Engineer: A tryptophan sits on a helix of our target, a nucleotidyltransferase family protein from Cyanophyceae, amid other aromatic and charged side chains. We start with a 93-residue minibinder against that site.

Target: MVLTAIAQLAPAYPLVERVYLFGSVTQADRFHTNSDIDVAVEGTDAGTYFAFWRDLERLCFNWIIDLREINTPSHFTETIKQQGELVYERPDLAA

Starting binder: SMFKKRKEKKIAELDFLEALAKGDKKKLEKKLDNYVEALIKVVGGSEKEKEKKRKRLEKIKKSMIRNYKKYSKEIAKSKKDLMDFVEEVVVNN

How do they meet?

Analyst: The structures and the effects on binding are all computed, with nothing measured. The binder's first helix lies along the target helix bearing F50, W53, R54, E57 and R58, and reaches the target loop from C60 to W63. Each variant is compared with the reference, the best design so far.

Engineer: What do the substitutions K4→Y and M64→L do together?

Analyst: Binder K4, in the first helix, only grazes target F61, and binder M64, in the third, has no lasting target contact. The pair is predicted to be beneficial and becomes the reference. Y4 rests against F61 and hydrogen-bonds to target N62, while L64 stays off the interface. Aromatic packing is a plausible cause, though the substitutions are not separated.

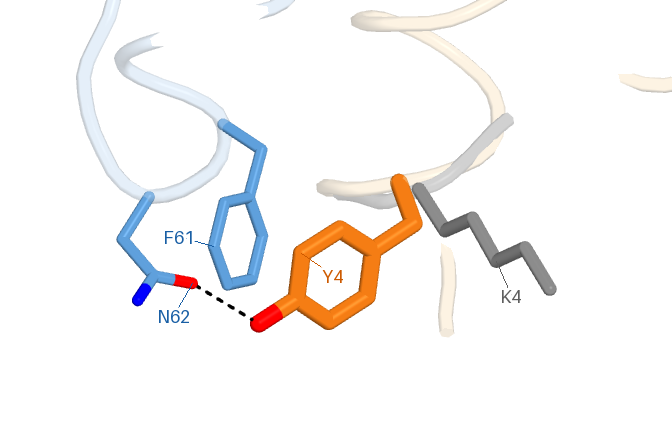
K4→Y beside target F61 and N62, with the old side chain gray, the new one orange and target residues blue. These views use one predicted model apiece and draw its polar contacts as dashes; the discussion ignores those that don't recur across predictions.

Engineer: And I75→T, in a binder loop?

Analyst: I75 touches target F50. This variant is a better predicted binder, so T75 is carried forward too. Threonine makes no persistent contact, but the fourth helix engages differently: A76 meets target Y49 and F50, K80 hydrogen-bonds to Y49, and K79 leaves target A46, Y49 and E69. The smaller residue may let that helix settle against the aromatic rings.

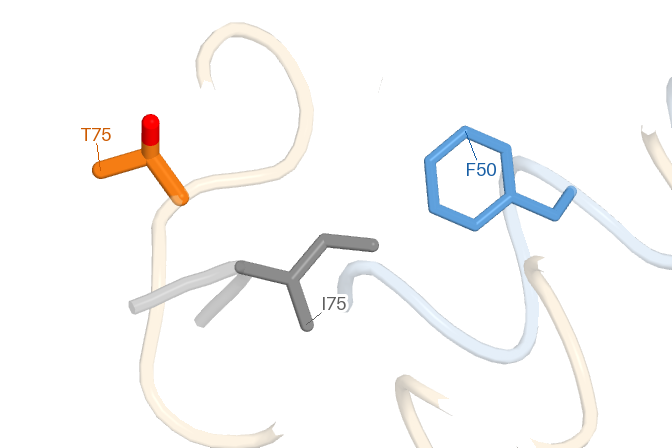
I75→T with target F50.

Engineer: What about reversing a charge with E18→R?

Analyst: E18, in the first helix, touches target A51 and forms a salt bridge with R54. The substitution is predicted to be neutral, and the reference stands. R18 keeps the A51 contact but puts a positive charge near R54. Binder K80 leaves Y49 and F50, while binder K10 gains a salt bridge to target E57 and a hydrogen bond to the I65 backbone. Either these changes offset each other or the original bridge contributes little.

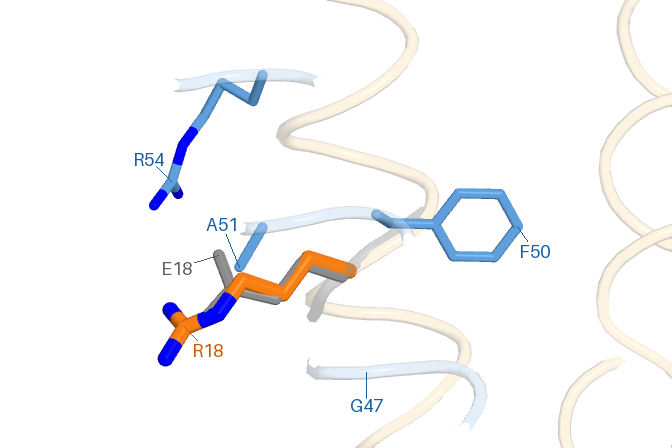
E18→R with target G47, F50, A51 and R54.

Engineer: What if D15→N removes a charge one turn earlier?

Analyst: D15 also lies against target R54 in a salt bridge. Predicted binding is essentially unchanged, and D15 stays. Asparagine keeps the packing and hydrogen-bonds to R54, so a neutral polar partner seems sufficient.

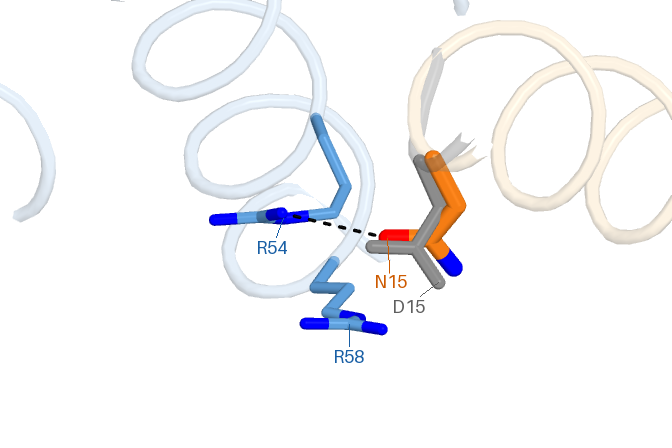
D15→N with target R54 and R58.

Engineer: How does K7→F with L17→R fare?

Analyst: Both are in the first helix. K7 hydrogen-bonds to the target backbone at E57, C60 and W63, lies along E57 and F61, and pairs with E57's charge. L17 touches target F50. The variant is predicted to bind far more weakly. The binder adopts another pose, with neither new residue in steady contact. Phenylalanine cannot donate lysine's hydrogen bonds, and arginine puts charge in a hydrophobic contact, so either could be responsible.

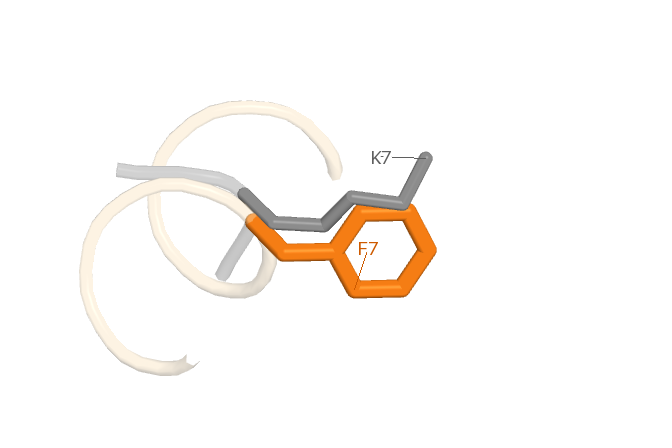
K7→F, with the old binder overlaid on the new pose and no target residue near enough to draw.

Engineer: Suppose two side chains shrink, with I11→A and K79→S?

Analyst: I11, in the first helix, sits against target E57 and R58, and K79, in the fourth, against F50. The pair is predicted to be strongly deleterious. A11 reaches only R58, and S79 scarcely meets F50. Binder K7 also loses its packing against E57, and K80 leaves Y49. Lost nonpolar surface probably matters, though I cannot divide the cost between the positions.

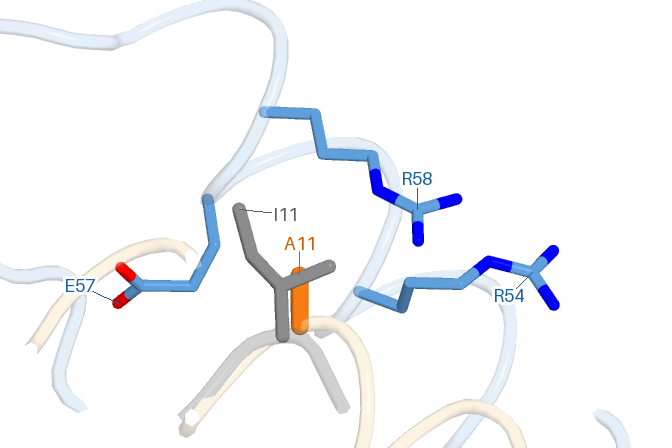
I11→A with target R54, E57 and R58.

Engineer: What happens with K22→P?

Analyst: K22, late in the first helix, touches target G47. Proline is predicted to weaken binding. That contact disappears, and neighboring binder A21 comes away from target A46 and F50, although binder K10 and E18 gain contacts. Proline lacks the backbone hydrogen-bond donor a helix uses, so it may distort this end.

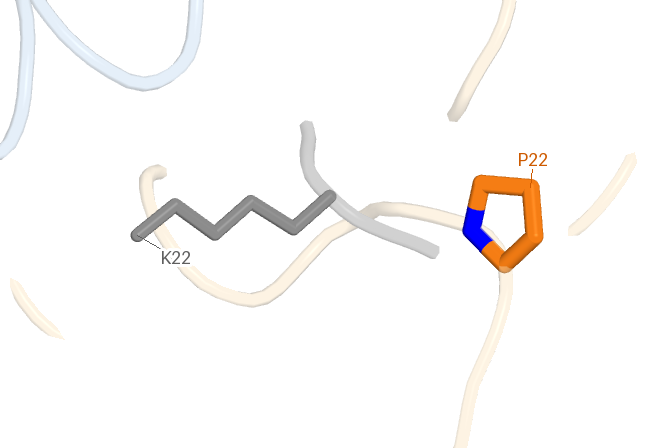
K22→P, with the old binder overlaid on the new pose and no target residue near enough to draw.

Engineer: Does L17→F suit the ring opposite it?

Analyst: L17 lies against target F50, and the phenylalanine variant is a poorer predicted binder. F17 still touches F50, but binder A21 loses that ring, I11 loses target E57, and Y4 loses its hydrogen bond to N62. The extra bulk may nudge the helix out of place.

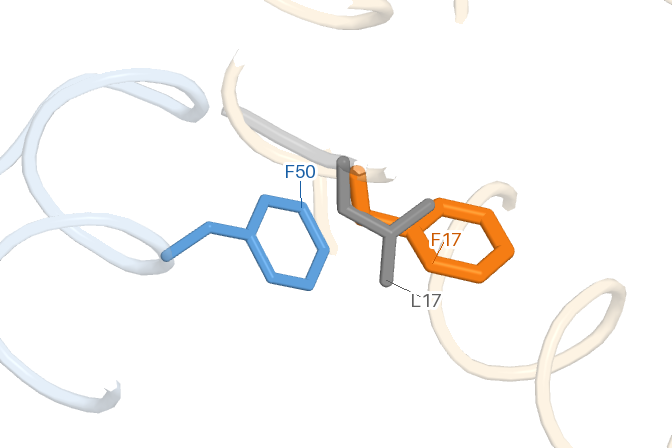
L17→F with target F50.

Engineer: And K80→E, in the fourth helix?

Analyst: K80 hydrogen-bonds to target Y49 and rests against Y49, F50 and W53. The change is predicted to be neutral, so the reference keeps lysine. E80 gives up Y49 but retains F50 and W53, suggesting that the side chain's carbon stem matters more than its charge.

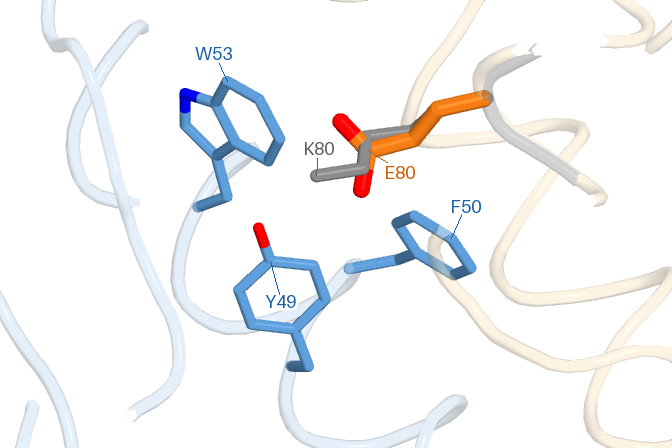
K80→E with target Y49, F50 and W53.

Engineer: Target E57 and R58 are charged. What does the polar substitution I11→Q do there?

Analyst: I11 nestles against both. Glutamine is predicted to weaken binding greatly. Q11 only brushes target R54 and E57, binder Y4 and K7 lose packing against F61 and E57 respectively, and K80 loses its hydrogen bond to Y49. Charged residues have nonpolar stems, which isoleucine probably covers well. That also fits the alanine variant, and here position 11 changes alone.

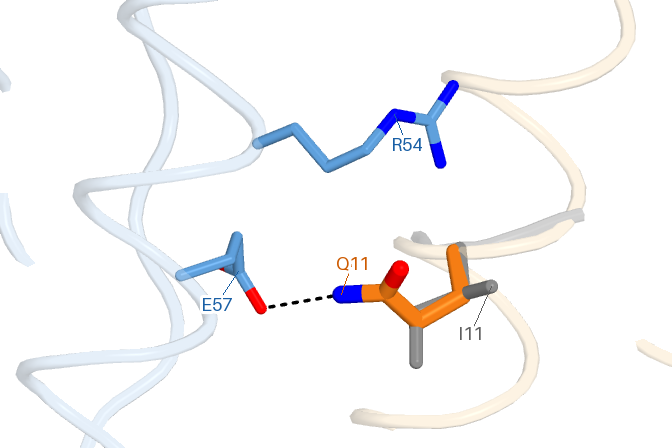
I11→Q with target R54 and E57, the old binder overlaid on the new pose.

Engineer: What about F3→K with E18→D?

Analyst: F3, at the start of the first helix, lies against target N62, W63 and I64, while E18 meets A51 and R54. Together the substitutions are predicted to be deleterious. K3 trades its packing for a hydrogen bond to the N62 backbone, and Y4 loses its own bond to N62. D18 retains the A51 contact and the salt bridge, so I suspect the missing ring, without being able to isolate it.

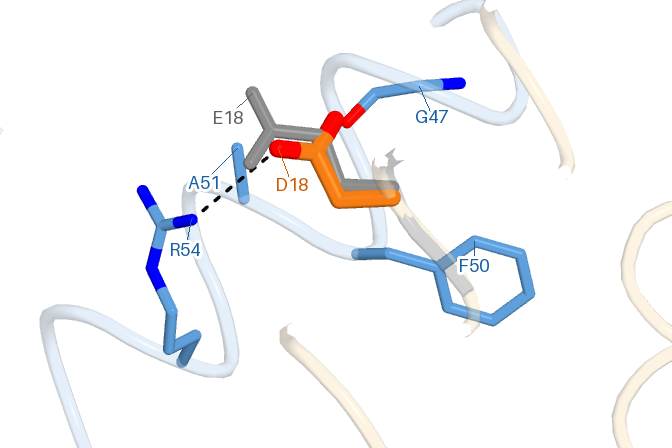
E18→D with target G47, F50, A51 and R54.

Engineer: How about Y4→Q and K7→D?

Analyst: Y4 contacts target F61 and N62, and K7 ties target E57 to the backbone of that loop. The variant is a much poorer predicted binder. Q4 has no lasting contact, and D7 places a negative charge near E57. Binder D15 gains a salt bridge to target R58, apparently too little to compensate. Repulsion and the lost grip on the loop could both contribute.

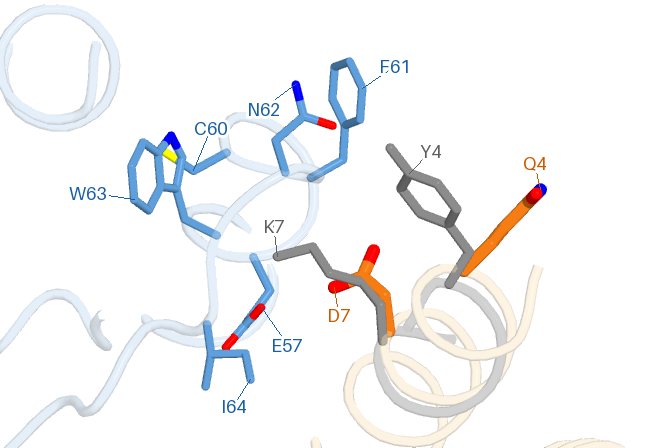
K7→D and Y4→Q with target E57, C60, F61, N62, W63 and I64.

Engineer: In the middle of that helix, what do L14→S and D15→E do?

Analyst: L14 rests against target W53 and R54, and D15 pairs with R54. The combination is predicted to bind more weakly. S14 still touches both residues, E15 moves its salt bridge to R58, and Y4 loses its hydrogen bond to N62. Binder R6, K7 and K10 now reach target I64. Serine probably covers the tryptophan less well, though the glutamate may share the cost.

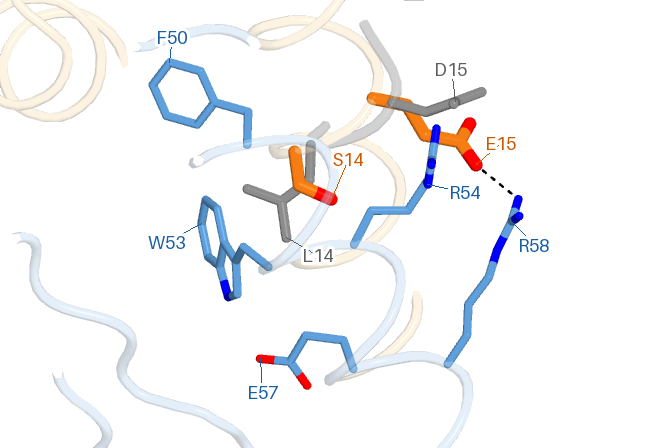
L14→S and D15→E with target F50, W53, R54, E57 and R58.

Engineer: What if both stay hydrophobic in L14→I with L17→W?

Analyst: The leucines cover target W53 and R54, and F50, respectively. This pair is predicted to weaken binding sharply. I14 keeps the same partners and W17 reaches both F50 and W53, but the pose shifts. Despite new contacts elsewhere, Y4 leaves the target loop and I11 leaves R58. Crowding at 17 would agree with the phenylalanine variant, although isoleucine's different branching could also matter.

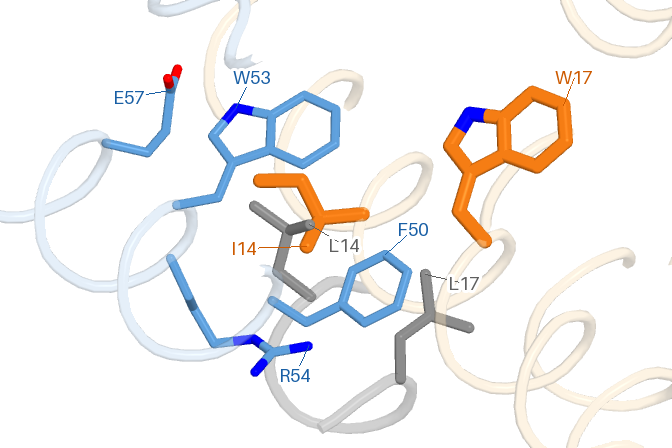
L14→I and L17→W with target F50, W53, R54 and E57.

Engineer: And Y4→K with L14→D?

Analyst: Y4 meets target F61 and N62, and L14 meets W53 and R54. The variant is predicted to bind much more weakly. The binder sits differently, with neither new residue holding the target. Position 4 reverts to its starting lysine, giving up the ring, while aspartate would be costly to bury against tryptophan. Both may contribute.

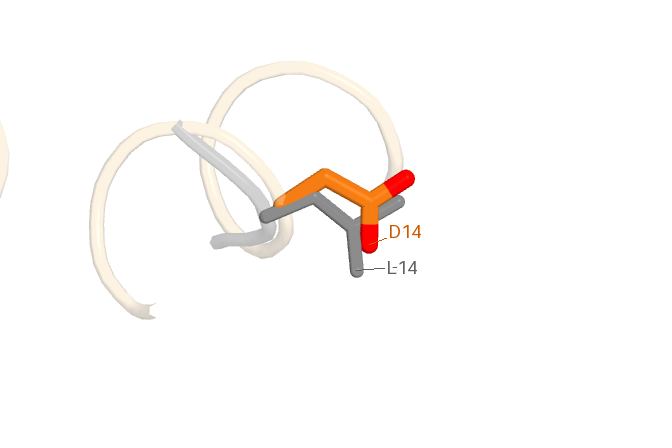
L14→D, with the old binder overlaid on the new pose and no target residue near enough to draw.

Engineer: What does K10→L do alongside E18→D?

Analyst: K10, in the first helix, lies along target W53 and E57, and E18 contacts A51 and R54. The pair is predicted to be highly deleterious. L10 touches E57 and target I64 but leaves W53. D18 keeps its partners and adds F50, while binder A76 loses Y49 and F50. Lysine's reach and charge may suit the space beside E57, but D18 appears in both weakened variants and never alone, so it cannot be cleared.

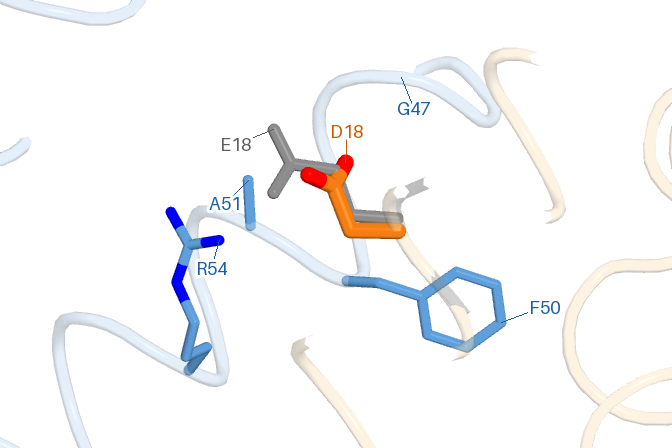
E18→D with target G47, F50, A51 and R54.

Engineer: What about removing a hydroxyl with Y4→F?

Analyst: Y4 leans on target F61 and hydrogen-bonds to N62. The substitution is predicted to be neutral, leaving the reference unchanged. F4 keeps F61 without the hydrogen bond. Elsewhere, K10 gains a salt bridge to E57 and K80 leaves Y49 and F50. The ring appears more useful than the hydroxyl.

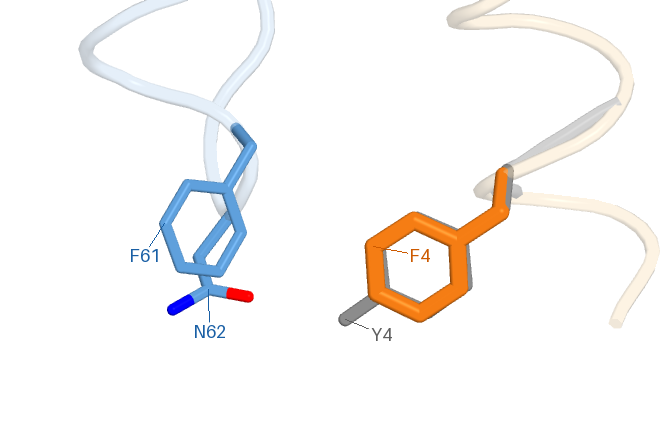
Y4→F with target F61 and N62.

Engineer: Which design comes out best overall?

Analyst: The one carrying K4→Y, M64→L and I75→T, which is predicted to bind far more tightly than the start, with a confidently modelled interface.

Final binder: SMFYKRKEKKIAELDFLEALAKGDKKKLEKKLDNYVEALIKVVGGSEKEKEKKRKRLEKIKKSLIRNYKKYSKETAKSKKDLMDFVEEVVVNN

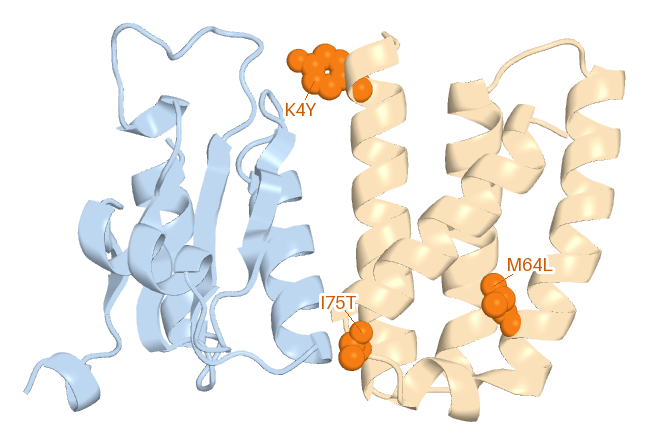
The final complex, with the target pale blue, the binder pale orange and side chains that differ from the start as orange spheres.

Engineer: So what does this target want from a binder?

Analyst: The predictions favor a helix with a well-fitted hydrophobic face: isoleucine at 11 against the stems of target E57 and R58, and leucines at 14 and 17 against W53 and F50. They also favor aromatic rings at binder positions 3 and 4 beside the target loop, lysine at 7 for E57 and the loop backbone, and lysine at 10 beside W53. The evidence at 3, 7, 10 and 14 comes only from paired substitutions. Threonine is preferred over isoleucine at 75, perhaps because it lets the fourth helix reach Y49 and F50.

Charge seems negotiable at binder positions 15, 18 and 80, taken singly. The predictions argue against a small or polar residue at 11 or 14, an aromatic ring at 17, an acid at 7 facing target E57, and proline at 22.